Editing a minibinder against a DNA binding HTH domain-containing protein

The target is a DNA binding HTH domain-containing protein from unclassified Candidatus Omnitrophota.

Target sequence: MEVNNFFVTLKKGEIYRAVIGDIERSLIEKALEYTSGNQITAAKLLGINRNTIRTKIKKLNINVDRFKL

Starting binder sequence: DSNHASDEDSKGFFDLFEVLADVFKEFLDKIIQNRLNAREARKEAEKLIKKARDRLKKKGVSDEAIKIAIDVLRDIFEKFIKALENQ

A model of the two together, with the target as the first chain:
Amino acid sequence: MEVNNFFVTLKKGEIYRAVIGDIERSLIEKALEYTSGNQITAAKLLGINRNTIRTKIKKLNINVDRFKL
Amino acid sequence: DSNHASDEDSKGFFDLFEVLADVFKEFLDKIIQNRLNAREARKEAEKLIKKARDRLKKKGVSDEAIKIAIDVLRDIFEKFIKALENQ
Repeated sequence: MEVNNFFVTLKKGEIYRAVIGDIERSLIEKALEYTSGNQITAAKLLGINRNTIRTKIKKLNINVDRFKL
Repeated sequence: DSNHASDEDSKGFFDLFEVLADVFKEFLDKIIQNRLNAREARKEAEKLIKKARDRLKKKGVSDEAIKIAIDVLRDIFEKFIKALENQ
């Protein structure tokens, strides 16, 4: 069985939903990585306010200390 | 009362999300339709990264936000391509 057949046997919608569900977390985590855990600066880079990023970090259980030096 | 500043405050984030989701959908479609192997998928990923950067630039997204979005996209593509290689 070739590697490409793996994707033929999977429902495309399931793969799409799994990745789409992770994009929000990935954006927030990458912005925190870039700003060394500075949430205000990360919010500015992402175009959201500080309350919005704080709420998203809480809901996603992101450990901000992982990104601080 | 239809002036909701909070909705406008999230427009930049929505632009990032929308472009990344659309580009990933195109990536997945091409892999499945054309039965790409990992090497071919890497070539397609680079084309789609350029497309995503151009779309974000046209939307007026800052260079710093574009860099973040592209890094996220590269991470997503790399995870998927490694899964192809490890099958």

All structures and binding effects described here come from computation, not from measurement.

Problem: What does F13I+I68G, in the binder's first and third helices, do to the starting design?

Solution: The pair is predicted to be severely damaging. Binder Phe13 lies against target Glu24, Leu27, Leu46 and Ile48, while binder Ile68 rests on target Lys30, Ala31 and Leu45. The variant cannot be placed reliably, so its contacts are unknown. Shrinking both hydrophobic side chains probably removes too much buried surface, and glycine may also loosen the helix.

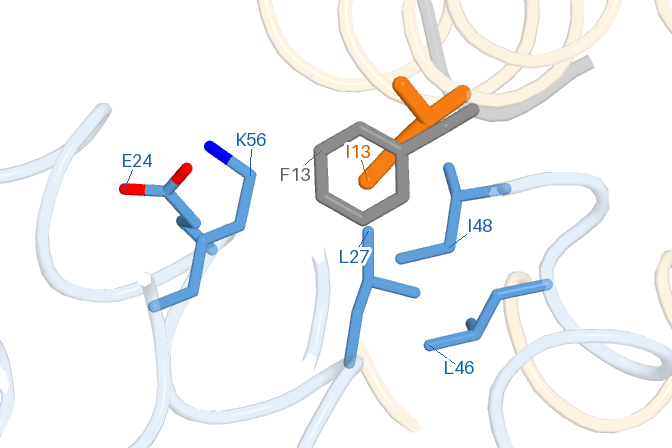
F13I beside target Glu24, Leu27, Leu46, Ile48 and Lys56, with the old side chain gray, the new one orange and target residues blue. Dashes in these pictures mark polar contacts in a single prediction; the text follows the consensus of the predictions, so the two can differ.

Problem: How does F13A+L28F, both in the first helix, compare with the starting design, still the incumbent?

Solution: It is a poorer predicted binder. Of the target residues around Phe13, the binder's Ala13 keeps only Ile48. Binder Phe28 retains the leucine's contacts with target Lys12 and Ile15 but loses Tyr16. The space left by alanine is a likely cost, though the bulkier Phe28 may contribute.

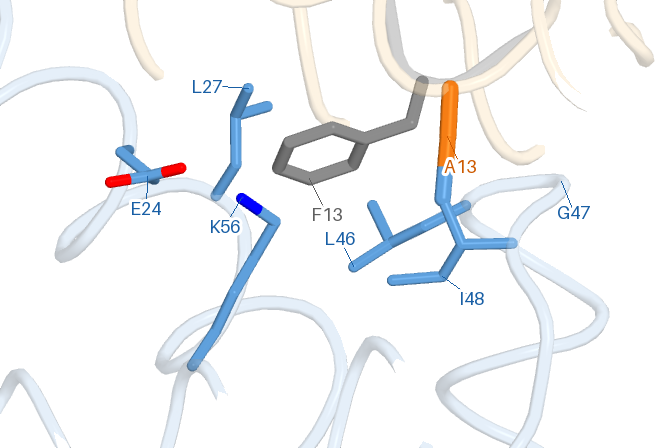
F13A with target Glu24, Leu27, Leu46, Gly47, Ile48 and Lys56.

Problem: What follows from K79L+L84E, late in the third helix?

Solution: The modelled interface deteriorates. Binder Lys79 only grazes target Asp22, and binder Leu84 meets target Val3. Neither replacement holds a lasting contact. Glutamate is an unlikely partner for valine, and leucine gives up a positive charge near an aspartate, so either edit could be responsible.

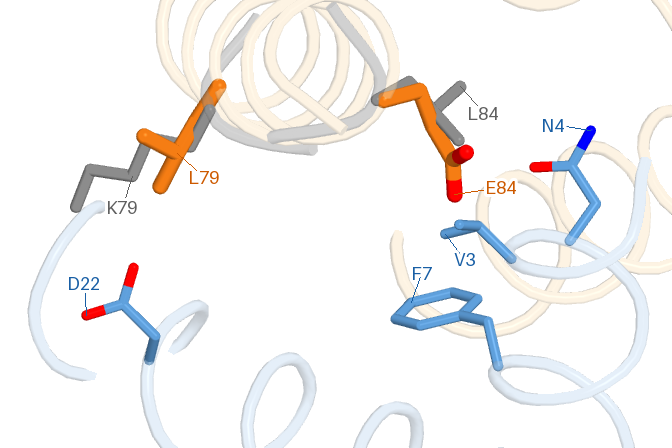
K79L+L84E with target Val3, Asn4, Phe7 and Asp22.

Problem: How does S2N+S10N, near the binder's N-terminus, fare?

Solution: It is predicted to be advantageous and becomes the incumbent. Binder position 2 stays off the target. In the first helix, Ser10 only brushes target Gly47 and Ile48, whereas Asn10 lies against Ile48 and Thr52 and hydrogen bonds to Thr52 and the Asn49 backbone. Binder Gly12 and Phe13 also gain backbone hydrogen bonds to target Gly47. The longer amide plausibly secures this target loop, although S10N is not tested alone.

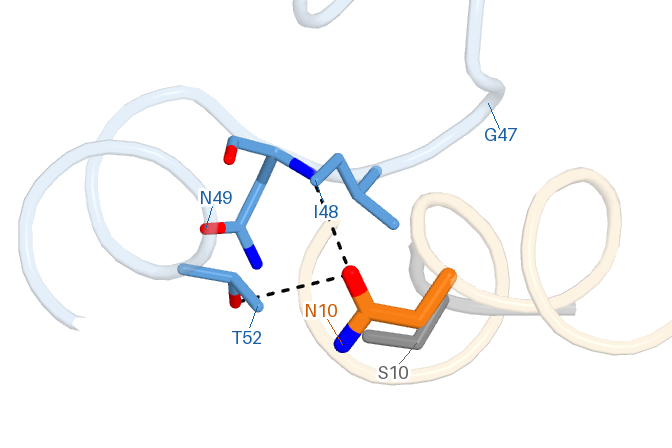
S10N with target Gly47, Ile48, Asn49 and Thr52.

Problem: What happens when G12F+D29S is added to the first helix?

Solution: This variant is less likely to bind, by the model. Binder Phe12 leans on target Gly47 but loses the glycine's backbone hydrogen bond to it. Binder Asn10 and Phe13 also lose their bonds to the target backbone, suggesting that the ring obstructs a close approach. Binder Ser29 gives up the salt bridge to target Lys12, a loss that cannot be weighed separately here.

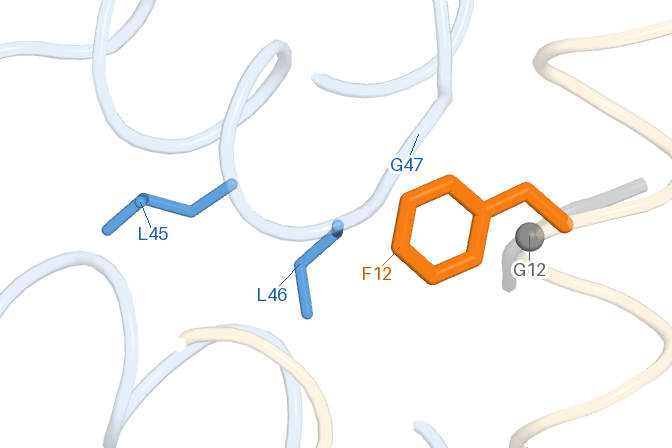
G12F with target Leu45, Leu46 and Gly47.

Problem: What is the effect of N10S+D75Y, in the first and third helices?

Solution: The modelled interface deteriorates sharply. Binder Ser10 makes a backbone hydrogen bond to target Gly47 but lacks the asparagine's contacts with Ile48, Asn49 and Thr52. Binder Tyr75 just skims target Ser26, where Asp75 forms a salt bridge with Lys30. A new bridge from binder Lys79 to target Asp22 does not compensate. Since the starting design also has Ser10, losing Asp75 probably adds to the cost.

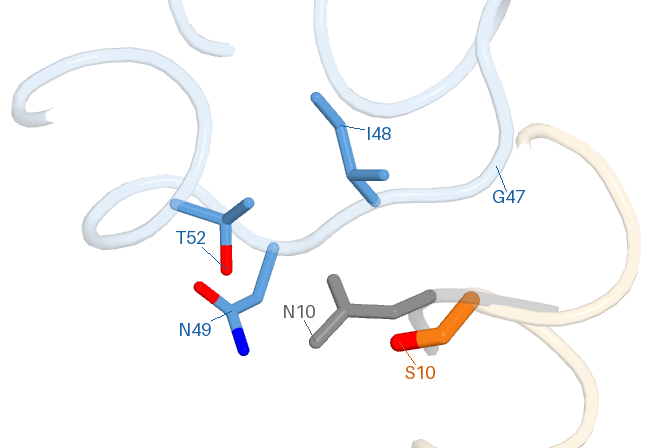
N10S with target Gly47, Ile48, Asn49 and Thr52.

Problem: How does the binder respond to L28R+V72R, again in the first and third helices?

Solution: It becomes a far poorer predicted binder. Binder Leu28 sits against target Lys12 and Ile15, and binder Val72 against target Ser26, Leu27 and Lys30. No dependable arrangement emerges for the variant. Each arginine brings a long, positive side chain to a partly hydrophobic site beside a lysine, so crowding and repulsion are both plausible.

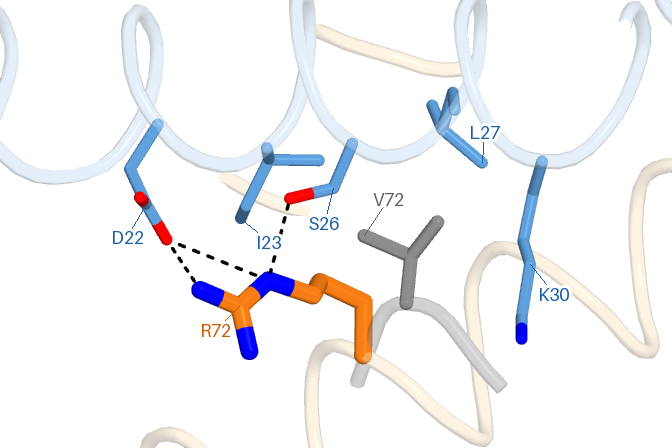
V72R with target Asp22, Ile23, Ser26, Leu27 and Lys30.

Problem: Where does D9E+E64F, in the same two helices, stand?

Solution: It is predicted to be tolerated, with no clear gain, and the incumbent stays. Binder Asp9 touches target Asn49, and Glu9 hydrogen bonds to it. Binder Phe64 keeps the glutamate's contact with target Leu45 and adds Tyr34. These extra contacts may be too exposed to matter.

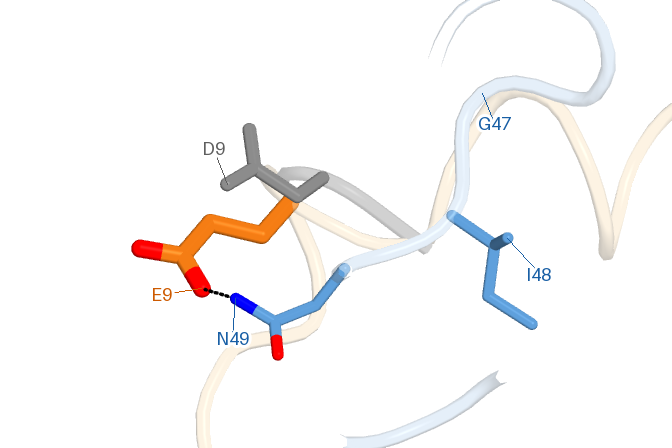
D9E with target Gly47, Ile48 and Asn49.

Problem: What comes of F14Y+F17K, in the first helix?

Solution: The modelled interface improves, making this the incumbent. Neither Phe14 nor Tyr14 of the binder keeps a stable hold on the target. Binder Phe17 contacts target Ile20 and Ile23, whereas Lys17 lies along Glu24 and forms a salt bridge with it. Binder Phe13 also reaches target Ile28. The new charge pair is the likeliest explanation, but an indirect effect of Tyr14 remains possible.

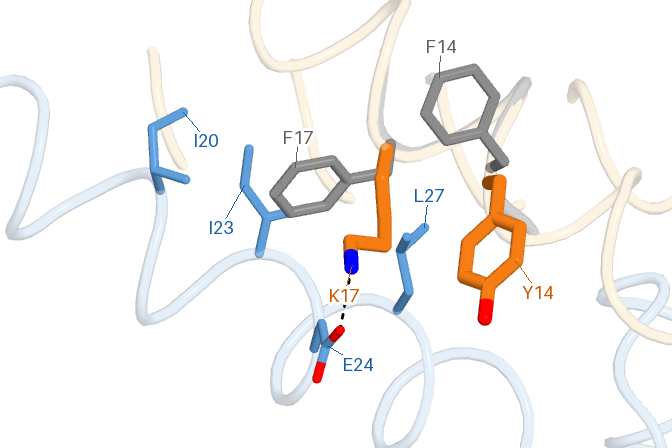
F14Y+F17K with target Ile20, Ile23, Glu24 and Leu27.

Problem: What does N3D+N37S, in the binder's loops, do?

Solution: Predicted binding is essentially unchanged, and neither edit is kept. Both asparagines lack persistent target contacts. Binder Asp3 comes only fleetingly near target Asn49 and Asn51, and binder Ser37 stays clear, which fits the neutral result.

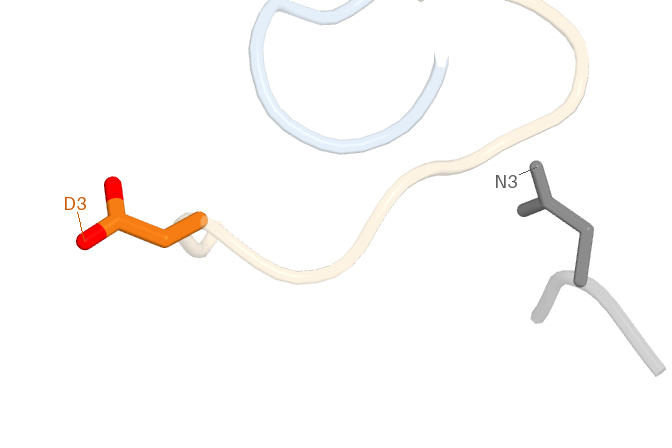
N3D, with the old binder laid onto the new pose and no target residue close enough to draw.

Problem: How does D9E+D71S, in the first and third helices, compare?

Solution: It is about as likely to bind, by the model, so the incumbent remains. Binder Glu9 trades the aspartate's backbone-to-backbone hydrogen bond with target Asn49 for another bond to that residue. Binder Ser71 stays against target Lys30, as Asp71 does, and hydrogen bonds to it. Each edit keeps a polar group by the same partner, which may explain the even result.

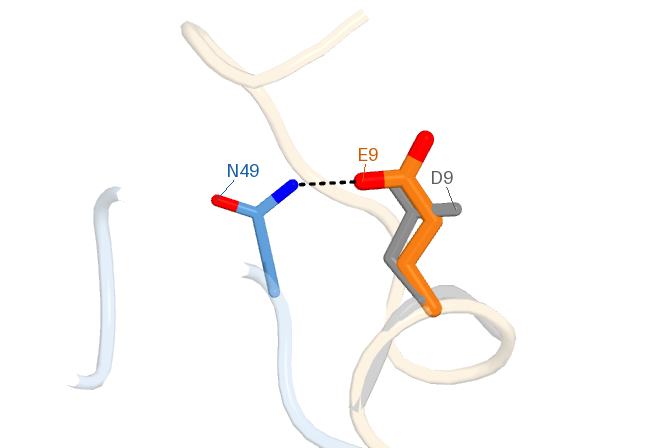
D9E with target Asn49.

Problem: What about N3D+L28V, in the N-terminal loop and first helix?

Solution: The pair is predicted to be tolerated but is not adopted. Binder position 3 remains away from the target. Binder Leu28, which in this incumbent contacts target Phe7 and Ile15, becomes a valine that only grazes Lys12 and Tyr16. The leucine's contacts seem dispensable, so any harm from phenylalanine or arginine here would more likely reflect bulk or charge.

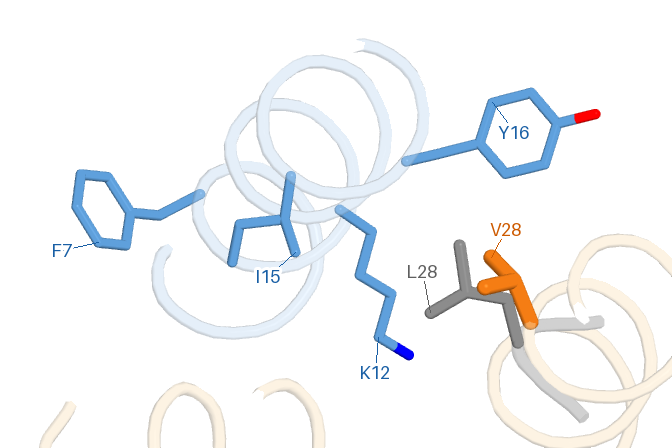
L28V with target Phe7, Lys12, Ile15 and Tyr16.

Problem: What results from E8P+D29R, at either end of the first helix?

Solution: The modelled interface holds level, and the incumbent stays. Binder position 8 has no regular target partner before or after. Binder Arg29 loses the salt bridge to target Lys12, while binder Tyr14 and Arg35 gain hydrogen bonds to target Lys56 and Asn4. The bridge thus looks replaceable, which points toward G12F as the main cost in G12F+D29S.

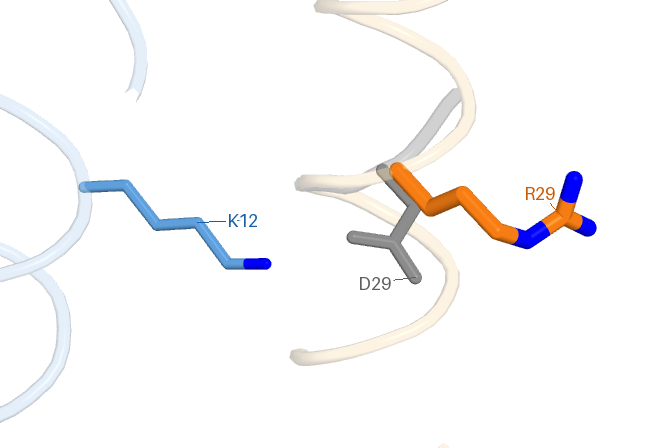
D29R with target Lys12.

Problem: How do N3D+D9E behave together near the N-terminus?

Solution: The variant is neither a better nor a poorer predicted binder, and it is not carried forward. Binder Asp3 stays off the target, and binder Glu9 again exchanges one hydrogen bond to target Asn49 for another. Either acidic side chain appears to suit position 9.

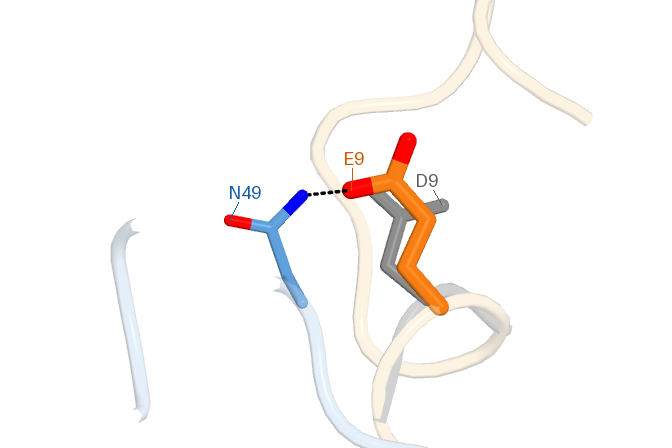
D9E with target Asn49.

Problem: What does F13L+L16R do in the first helix?

Solution: It is predicted to be tolerated, leaving the incumbent in place. Binder Leu13 keeps target Glu24, Leu27, Ile48 and Lys56 and the backbone bond to Leu46, but loses Ile28 and Gly47. Binder Arg16 gives up the leucine's contact with target Leu27, stays against Leu46, and hydrogen bonds to the backbone of Leu45 and Leu46. Binder Asn10 loses contacts with target Ile48, Asn49 and Thr52. Leucine seems to fill enough of the site, and the arginine's bonds may offset the losses.

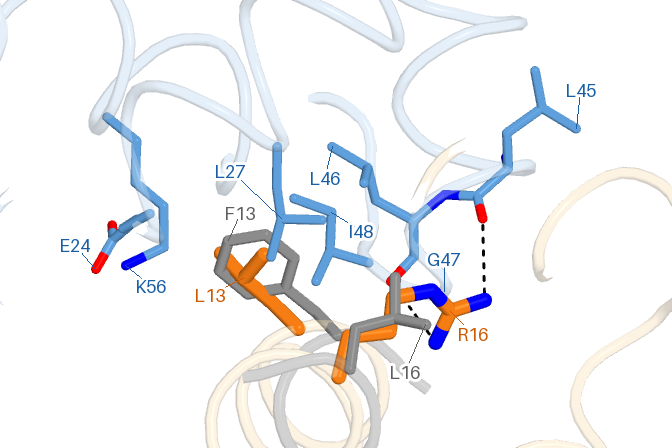
F13L+L16R with target Glu24, Leu27, Leu45, Leu46, Gly47, Ile48 and Lys56.

Problem: How does K11M+I68K, in the first and third helices, turn out?

Solution: It is much less likely to bind, by the model, and yields no trustworthy complex. Binder Lys11 only skims target Gly47, whereas binder Ile68 nestles against target Lys30, Ala31 and Leu45. Putting a positive charge into that largely hydrophobic site beside a lysine is the more probable cause, although neither edit is isolated.

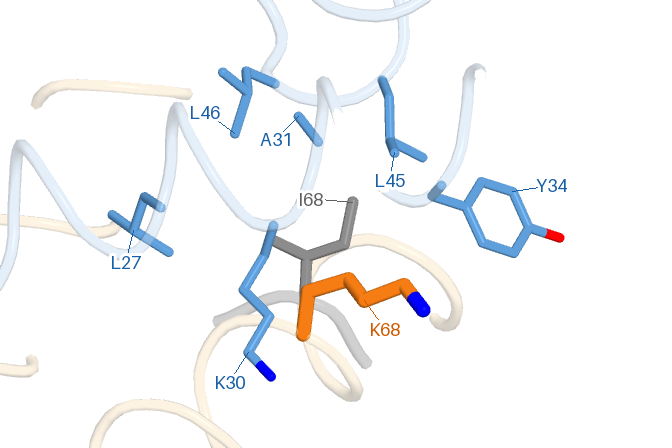
I68K with target Leu27, Lys30, Ala31, Tyr34, Leu45 and Leu46.

The best design overall carries S2N+S10N+F14Y+F17K. It is a better predicted binder than the starting design, and its interface is modelled with confidence.

Final binder sequence: DNNHASDEDNKGFYDLKEVLADVFKEFLDKIIQNRLNAREARKEAEKLIKKARDRLKKKGVSDEAIKIAIDVLRDIFEKFIKALENQ

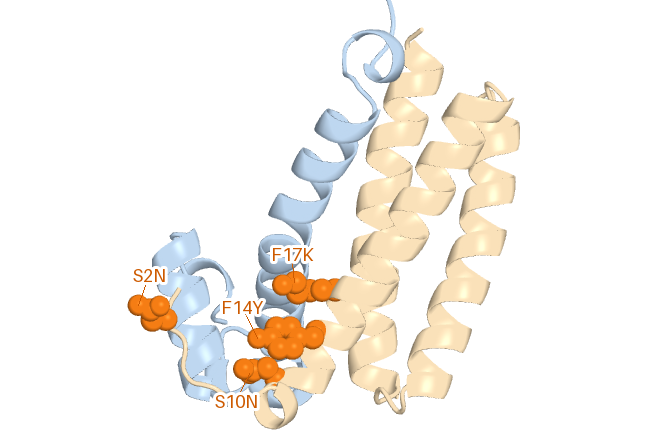
The whole final complex, with the target pale blue, the binder pale orange and the side chains that differ from the start as orange spheres.

The predictions favor a hydrophobic center around target Leu27, Leu45, Leu46 and Ile48. Binder position 13 suits a large nonpolar side chain, phenylalanine or, alongside Arg16, leucine. Binder Ile68 and Val72 are best kept nonpolar and uncharged. Further along, binder Phe24, Phe80 and Leu84 cover the patch formed by target Phe7, Ile15 and Val19, and position 28 accepts leucine or valine.

Around that center, the predictions favor binder Asn10 and a small Gly12 against the target loop from Gly47 to Asn49, Lys17 opposite target Glu24, and Asp75 opposite target Lys30. Binder positions 3, 9, 29, 64 and 71 appear more permissive.

The edits to avoid, by the model, are bulk at binder position 12, alanine or isoleucine at 13, phenylalanine or arginine at 28, glycine or lysine at 68, arginine at 72, tyrosine at 75, and K79L with L84E. Because every variant carries two edits, each of these single-position preferences remains an inference.